# Replacements in a nanobody against Mini-ribonuclease 3

The target was Mini-ribonuclease 3 from a Clostridiales bacterium.

Target sequence: MSCKASAPALAYLGDAVITLFARRFLLSLGIENPAVCSEESLLFVTATAQSAAYENIKDTLTQKEADIYRLGRNAKLTTPKSSTPLEYHRATGFEAIFGYLDSIGDTARAKELFSLAYSGVMEYIRTRHMVSYEINEAL

Starting nanobody, numbered sequentially along the chain: EVQLVESGGGQVETGGSLRLSCQASGSTSGILLMAWFRQRPGKEREFVATIFIGNGGTTYGSSVKGRFTISRDNAKSTVYLQMNSLKPEDTAVYYCYALRLSSGSWGQGTQVTVSS

Backbone model:
């Protein structure tokens, strides 16, 4: 299958893919408090977080994925006042990778890259929420 | 790679206060959050408090909310934990944690002992 979407359109799609994966992860931990879910999501979906997440995977990208990243990073976009231009452009490139993978149906690769990109974040969240209850089988 | 050094632990009576410090050094750019965890005797490590570097938001474990306050000094990459109204149940080794780029880093821990 060929991908015909522009890099900005792929980033738009990738935002949804990343958000879906993040929400599935949080639900898998049994996190039920909406305020906690909202705060934890910031570790996945903000431009700062996504710029950092890109650094975890940049050396594992295929040539095509790297090309997509550069197209998204270099796209002309209006930078929000709440982020730096560099972080915003890097996040756009990062999201475009996921949009690309989704558009060609490569869910397995998208999940693989998500896990690598957010491994530290996911381990932090697991540690935070699993031990907040004290481990007790009677609970 | 980030190195974390905790200080400020010690012994205090029930109802007392202590302030813990955690100094981050090394590759401190890109830290997304800093946090405190603790390990009570015979228990698994548990969450105490987090401060997010981007928006300054804070989150607390239910057992310490209202008594403990996490804060930071942006210029020094230092995070503090002000612990008030201490209880014997707060006796633990307190660990600093920093989440940077690809991985989290832990400090060596500092002992807090609250006597009755």
């Amino acid at each position: 299958m060929s991908c015909k979407a522009s890099a900005p359109a792929l980033a738009y799609l990738g935002d949804a893919v990343i958000t879906l994966f993040a929400r599935r992860f949080l639900l898998s931990l049994g996190i039920e408090n909406p305020a906690v879910c909202s705060e934890e999501s910031l570790l996945f979906v903000t431009a700062t977080a996504q710029s950092a997440a890109y650094e975890n995977i940049k050396d594992t990208l295929t040539q095509k994925e790297a090309d997509i990243y550069r197209l998204g990073r270099n796209a002309k976009l209006t930078t929000p006042k709440s982020s730096t231009p560099l972080e915003y452009h890097r996040a756009t490139g990062f999201e475009a990778i996921f949009g690309y993978l989704d558009s060609i149906g490569d869910t397995a690769r998208a999940k693989e890259l998500f896990s690598l990109a957010y491994s530290g974040v996911m381990e932090y969240i697991r540690t935070r929420h699993m031990v907040s209850y004290e481990i007790n089988e009677a609970l | 790679e980030v190195q974390l050094v905790e200080s400020g632990g010690g012994q205090v009576e029930t109802g007392g206060s202590l302030r813990l410090s955690c100094q981050a050094s090394g590759s401190t750019s890109g830290i997304l959050l800093m946090a405190w965890f603790r390990q009570r005797p015979g228990k698994e490590r548990e969450f105490v408090a987090t401060i997010f570097i981007g928006n300054g938001g804070t989150t607390y474990g239910s057992s310490v909310k209202g008594r403990f306050t996490i804060s930071r000094d942006n210029a020094k990459s230092t995070v503090y934990l002000q612990m008030n109204s201490l209880k014997p149940e707060d006796t633990a080794v307190y660990y600093c944690y920093a989440l940077r780029l690809s991985s989290g880093s832990w400090g060596q821990g500092t002992q807090v002992t609250v006597s009755s």

All structures and binding effects described here were predicted by computation, and none was measured in a laboratory.

## 1. L33W

Replacing the binder's L33 with tryptophan gave a large predicted loss. This CDR1 leucine had rested against target Y124, and the mutant could not be placed reliably on the target. The indole may have been too bulky for that space. The starting design was kept.

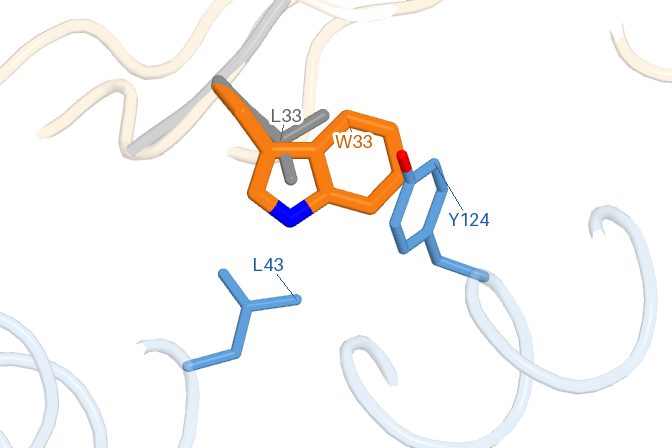
L33W overlaid on the earlier pose near target L43 and Y124, with the old side chain gray, the new one orange and target residues blue. These views use one predicted model apiece and draw its polar contacts as dashes; the discussion ignores those that don't recur across predictions.

## 2. L33I and Y97L

With L33I and Y97L together, the modelled interaction got much weaker. Binder L33 and Y97, the latter in CDR3, had both touched target Y124, and no dependable binding mode emerged without them. Altered branching at 33 or the missing ring at 97 could have spoiled the fit around that tyrosine. Neither replacement was retained.

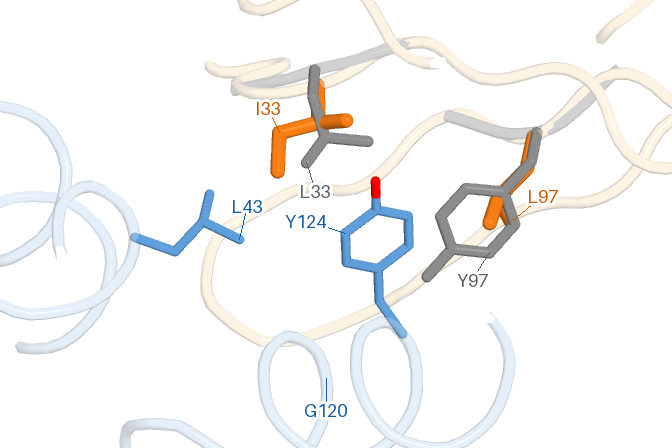
L33I and Y97L on the earlier pose, with target L43, G120 and Y124.

## 3. A35D

A35D in CDR1 was predicted to impair binding and was dropped. The alanine had only grazed target Y124, yet the mutant's placement became uncertain. Burying a carboxylate beside an aromatic ring probably cost hydration without supplying a charged partner.

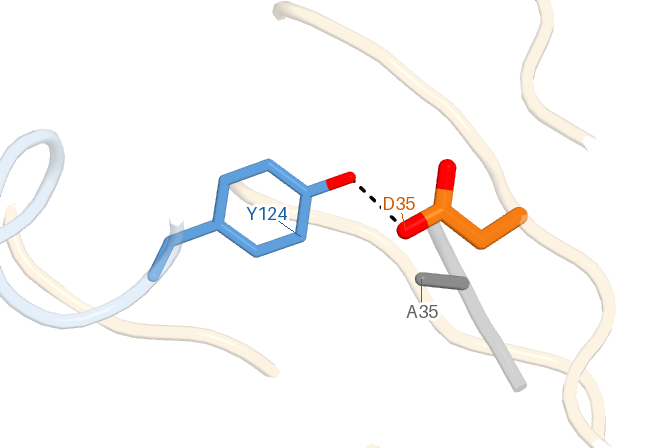
A35D beside target Y124.

## 4. L33P and Y97W

Combining L33P with Y97W produced a large predicted loss, so both were discarded. The original residues had lain against target Y124, whereas the mutant had no convincing docked arrangement. Proline could have distorted CDR1, or tryptophan could have crowded the tyrosine.

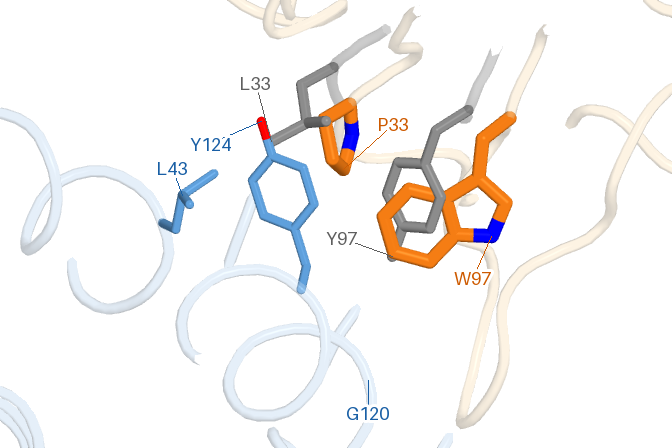
Y97W and L33P near target L43, G120 and Y124.

## 5. F52T and G56S

The CDR2 replacements F52T and G56S brought a predicted gain, making this the best design so far. Binder F52 had pressed against target L43, which the smaller threonine hardly reached. Binder position 56 made no lasting target contact as either glycine or serine. The contacts did not explain the gain, and both replacements went forward.

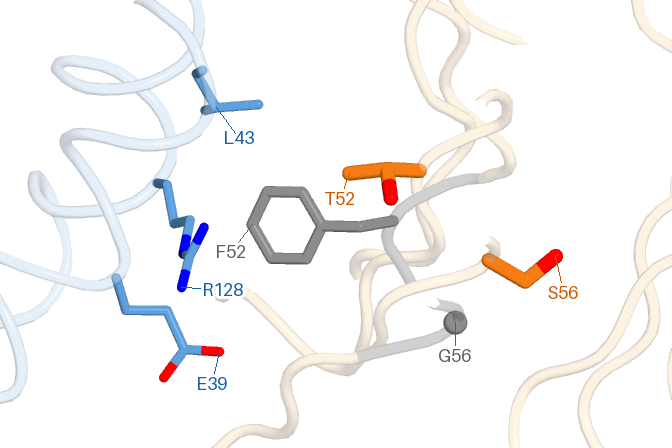
F52T and G56S with target E39, L43 and R128.

## 6. T52L

T52L left predicted binding essentially unchanged. Leucine restored the contact with target L43 that threonine had largely given up, and binder L32 also met target A49. Extra hydrophobic contact here apparently added little, and T52 stayed.

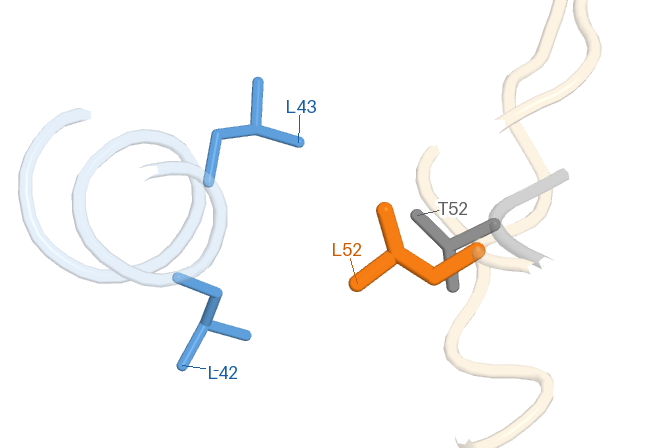
T52L next to target L42 and L43.

## 7. L99I

L99I in CDR3 was predicted to impair binding severely. Leucine had covered G120 and V121 on a target helix, but the isoleucine mutant found no reliable position. Glycine leaves a helix surface exposed to close approach, so moving a branch nearer the binder's backbone may have disrupted a snug fit. L99 was retained.

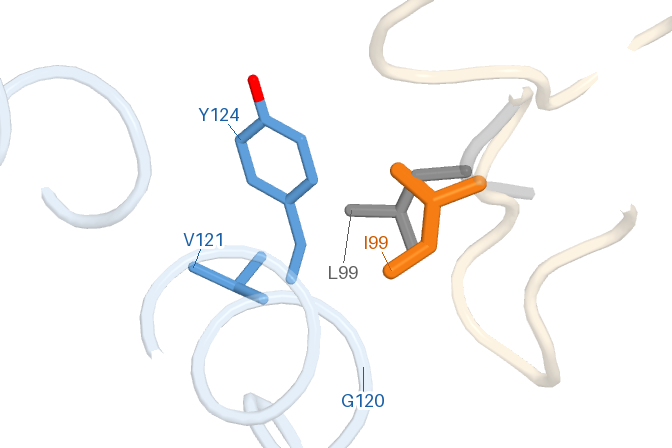
L99I superimposed on the earlier pose beside target G120, V121 and Y124.

## 8. L99D and L101Q

The modelled interaction became far weaker with L99D and L101Q, and neither was kept. Binder L99 had contacted target G120 and V121, while binder L101 had lain against target A52 and E55. The mutant's contacts could not be assigned with confidence. A charge on the largely nonpolar patch under position 99 was a plausible cause, although glutamine may have contributed.

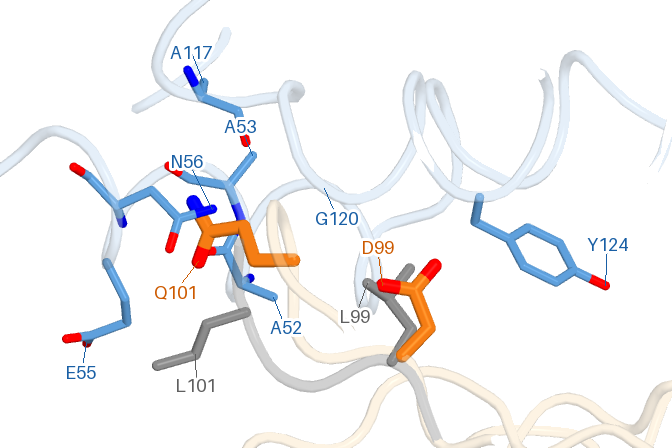
L101Q and L99D on the earlier pose, with target residues including A52, E55, N56 and G120.

## 9. L33E and L99N

A large predicted loss followed L33E and L99N. In the best design so far, L33 touched target L43 and Y124, and L99 touched target G120 and V121. Making both polar probably removed useful hydrophobic burial, and no trustworthy complex resulted. Both leucines stayed.

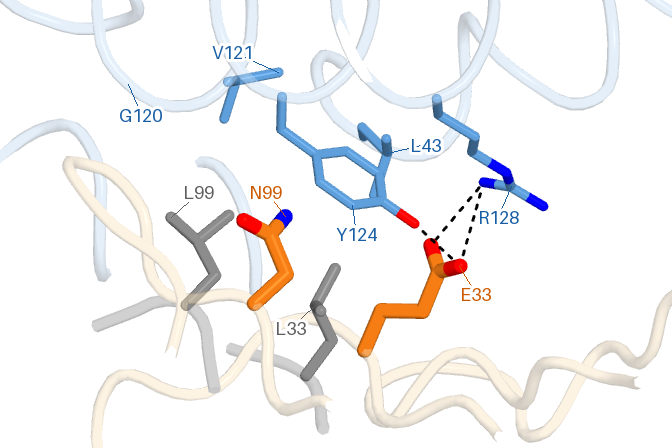
L33E and L99N near target L43, G120, V121 and Y124.

## 10. L101G

L101G was predicted to improve binding and was carried forward. The leucine's contacts with target A52 and E55 gave way to light contact between the glycine and target N56 and G120, while binder L32 gained contact with target A49. Removing the side chain may have let CDR3 settle more comfortably, helped by glycine's wider range of backbone angles.

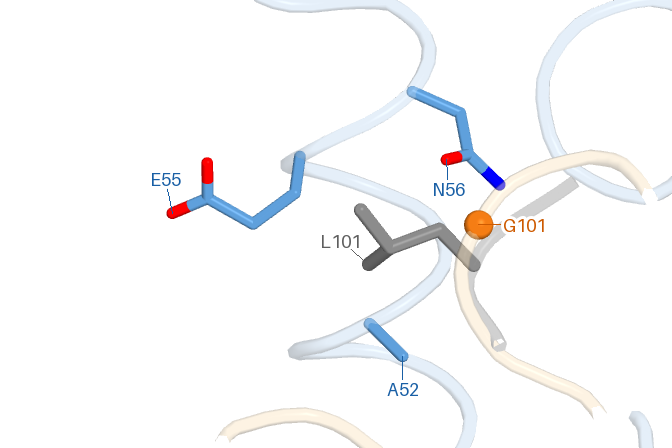
L101G with target A52, E55 and N56.

## 11. T50V and S102F

With T50V and S102F, the modelled interaction got much stronger, and this became the best design so far. In CDR2, valine kept threonine's contact with target Y124 but gave up its hydrogen bond. In CDR3, F102 preserved the serine's backbone hydrogen bond to the backbone of target G120. It also lay against target N56 and L116 and bonded through its backbone to target S119.

Elsewhere, binder T59 gained contact with target R128, and the backbone of binder G104 bonded to target E123. A better anchored CDR3, a less polar neighbour for target Y124, or both could have accounted for the gain.

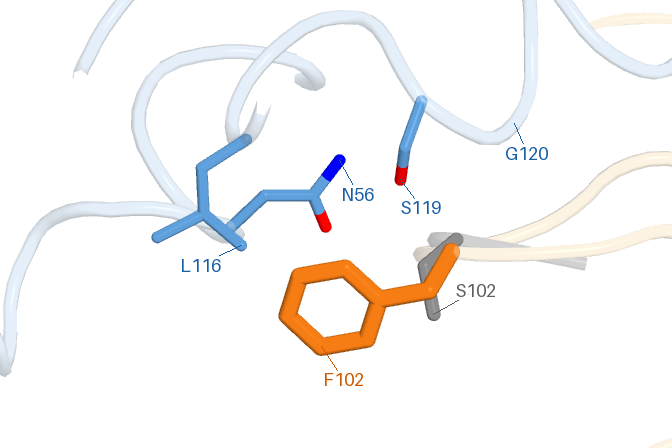
S102F among target N56, L116, S119 and G120.

## 12. L32N and G101T

L32N with G101T caused a large predicted loss and was set aside. In CDR1, L32 had only brushed target T48, A49 and V121, while the backbone of binder G101 had bonded to target N56. The mutant lacked a well-defined binding mode. A branched threonine may have disturbed the CDR3 conformation, but its effect could not be separated from that of the asparagine.

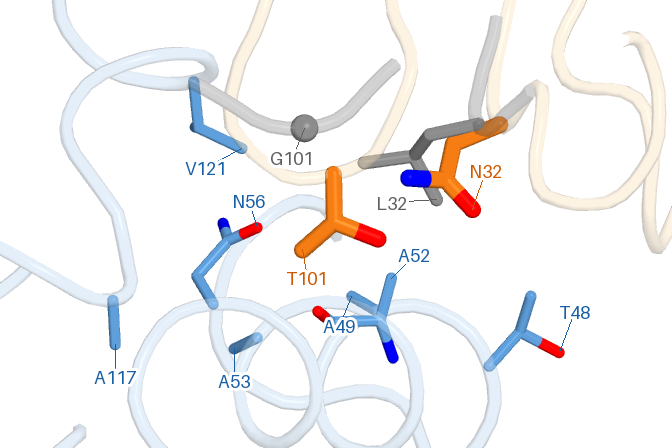
G101T and L32N on the earlier pose, near target T48, A49, N56 and V121.

## 13. F102V

Predicted binding was about the same with F102V, so F102 remained. Valine still touched target N56 and kept the backbone hydrogen bonds to target S119 and G120. Contact with target L116 disappeared, as did the bond from binder G101 to target N56. This suggested that the aromatic ring was dispensable while the backbone at 102 stayed anchored.

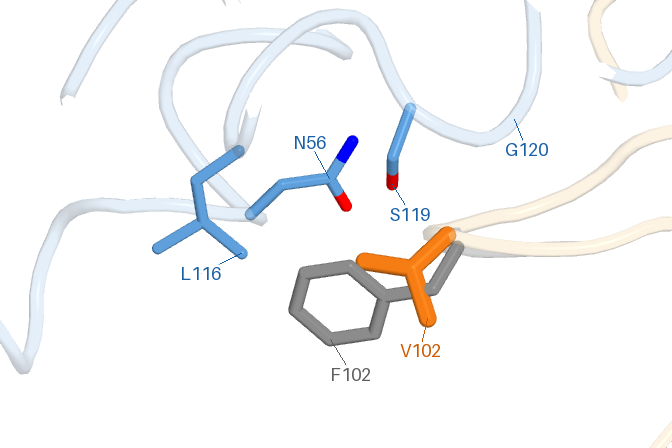
F102V with target N56, L116, S119 and G120.

## 14. Y97N and G101D

Y97N and G101D together were predicted to impair binding greatly and were not adopted. Binder Y97 had leaned on target Y124, and the G101 backbone had bonded to target N56. The mutant could not be positioned with any certainty. Losing the ring was one possible cause, and placing an aspartate near target E55 was another.

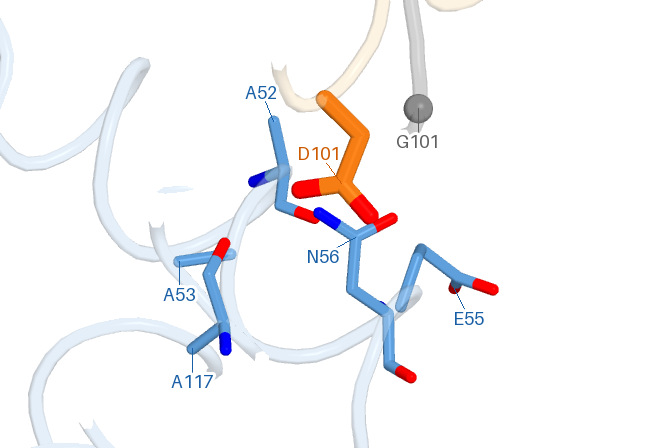
G101D overlaid on the earlier pose near target A52, E55 and N56.

## 15. L33Y

L33Y made the modelled interaction far weaker, and leucine was kept. It had bridged target L43 and Y124, whereas tyrosine yielded no credible arrangement of the complex. Together with L33W, this suggested that the site suited a medium aliphatic side chain better than a large ring.

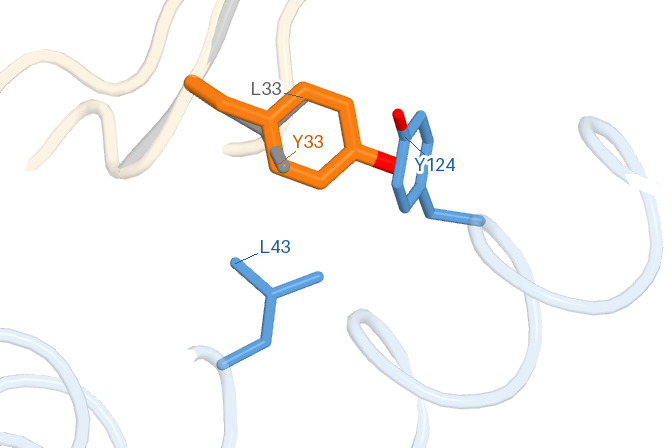
L33Y on the earlier pose beside target L43 and Y124.

## 16. L99N and F102H

The pairing of L99N and F102H gave a large predicted loss and was rejected. N99 exchanged leucine's contact with target G120 and V121 for a hydrogen bond to the G120 backbone. H102 kept its backbone bonds and its contact with target N56 but no longer reached target L116.

Binder G101 bonded to the backbones of target G120 and V121 instead of to N56, and binder G104 lost its bond to target E123. The new hydrogen bonds apparently did not repay the lost nonpolar contact and the changes along the loop.

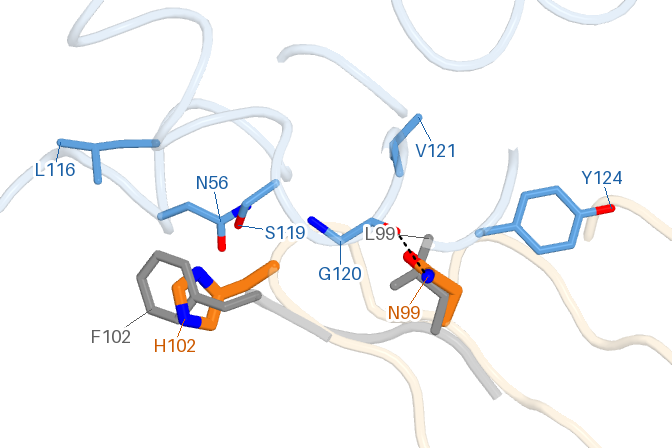
F102H and L99N near target N56, L116, G120 and V121.

## 17. L99H and S103Y

L99H plus S103Y was predicted to impair binding sharply, and neither went forward. Binder L99 had covered target G120 and V121, while binder S103 had only skimmed target G120 and E123. The mutant's placement was too uncertain to read new contacts. Either ring might have crowded the target helix, and histidine also added polarity.

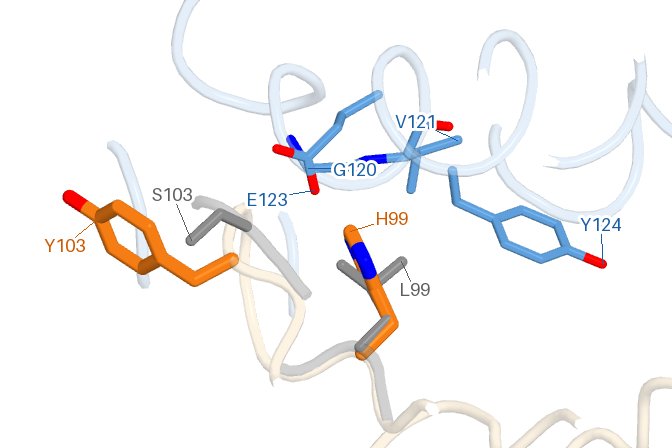
L99H and S103Y on the earlier pose, with target G120, V121, E123 and Y124.

## 18. L99P and F102I

The modelled interaction got weaker with L99P and F102I, so the best design so far stood. Proline still contacted target G120 and V121. I102 kept the backbone bond to target S119 but lost the bond to G120 and the contacts with N56 and L116.

Binder L32 and A35 gained contact with target L43 and Y124, respectively, and binder Y97 bonded to the target G120 backbone. However, binder T59 lost its contact with target R128, and binder G104 its bond to target E123. The pair may have shifted CDR3 into a less favorable alignment.

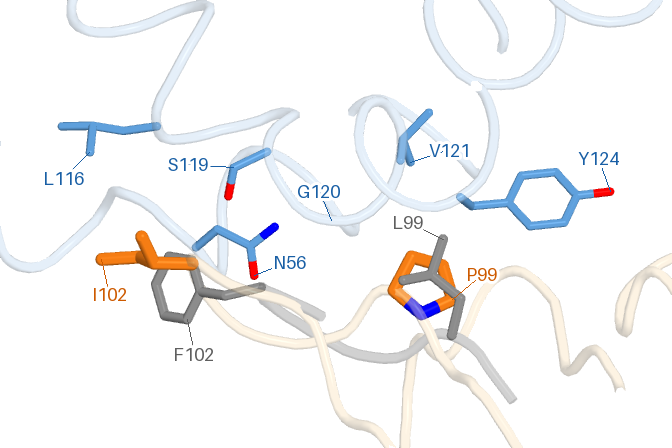
F102I and L99P near target N56, L116, S119, G120 and V121.

## The final design and what the predictions favored

Mutant 11 was the overall best, carrying T50V, F52T, G56S, L101G and S102F. It showed a large predicted gain over the start, with a confidently modelled interface.

Final sequence: EVQLVESGGGQVETGGSLRLSCQASGSTSGILLMAWFRQRPGKEREFVAVITIGNSGTTYGSSVKGRFTISRDNAKSTVYLQMNSLKPEDTAVYYCYALRGFSGSWGQGTQVTVSS

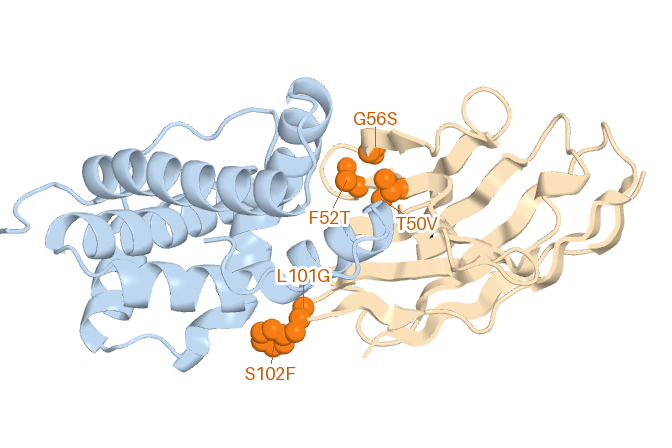
The whole final complex, with the target pale blue, the binder pale orange and side chains that differ from the start as orange spheres.

The predictions favored a hydrophobic surround for target Y124, supplied by binder L33, V50 and Y97, alongside binder L99 over target G120 and V121. The two leucines had the clearest support, since aromatics at 33 and even isoleucine at 99 gave large predicted losses on their own. Framework residues F37, F47 and W106 covered target T127 and R128, and binder T59 touched R128 and hydrogen bonded to target E39, although none of these was varied.

In CDR3, the favored arrangement used backbone hydrogen bonds from binder positions 101, 102 and 104 to target N56, S119, G120 and E123. Glycine was preferred to leucine at 101, and phenylalanine and valine served about equally at 102. In CDR2, position 52 accepted threonine or leucine.

The predictions disfavored large rings at binder position 33, aspartate at 35 and altered branching at 99. Mutants with polar residues or proline at 33 or 99, or without Y97, also fared poorly, though much of that evidence came from paired replacements.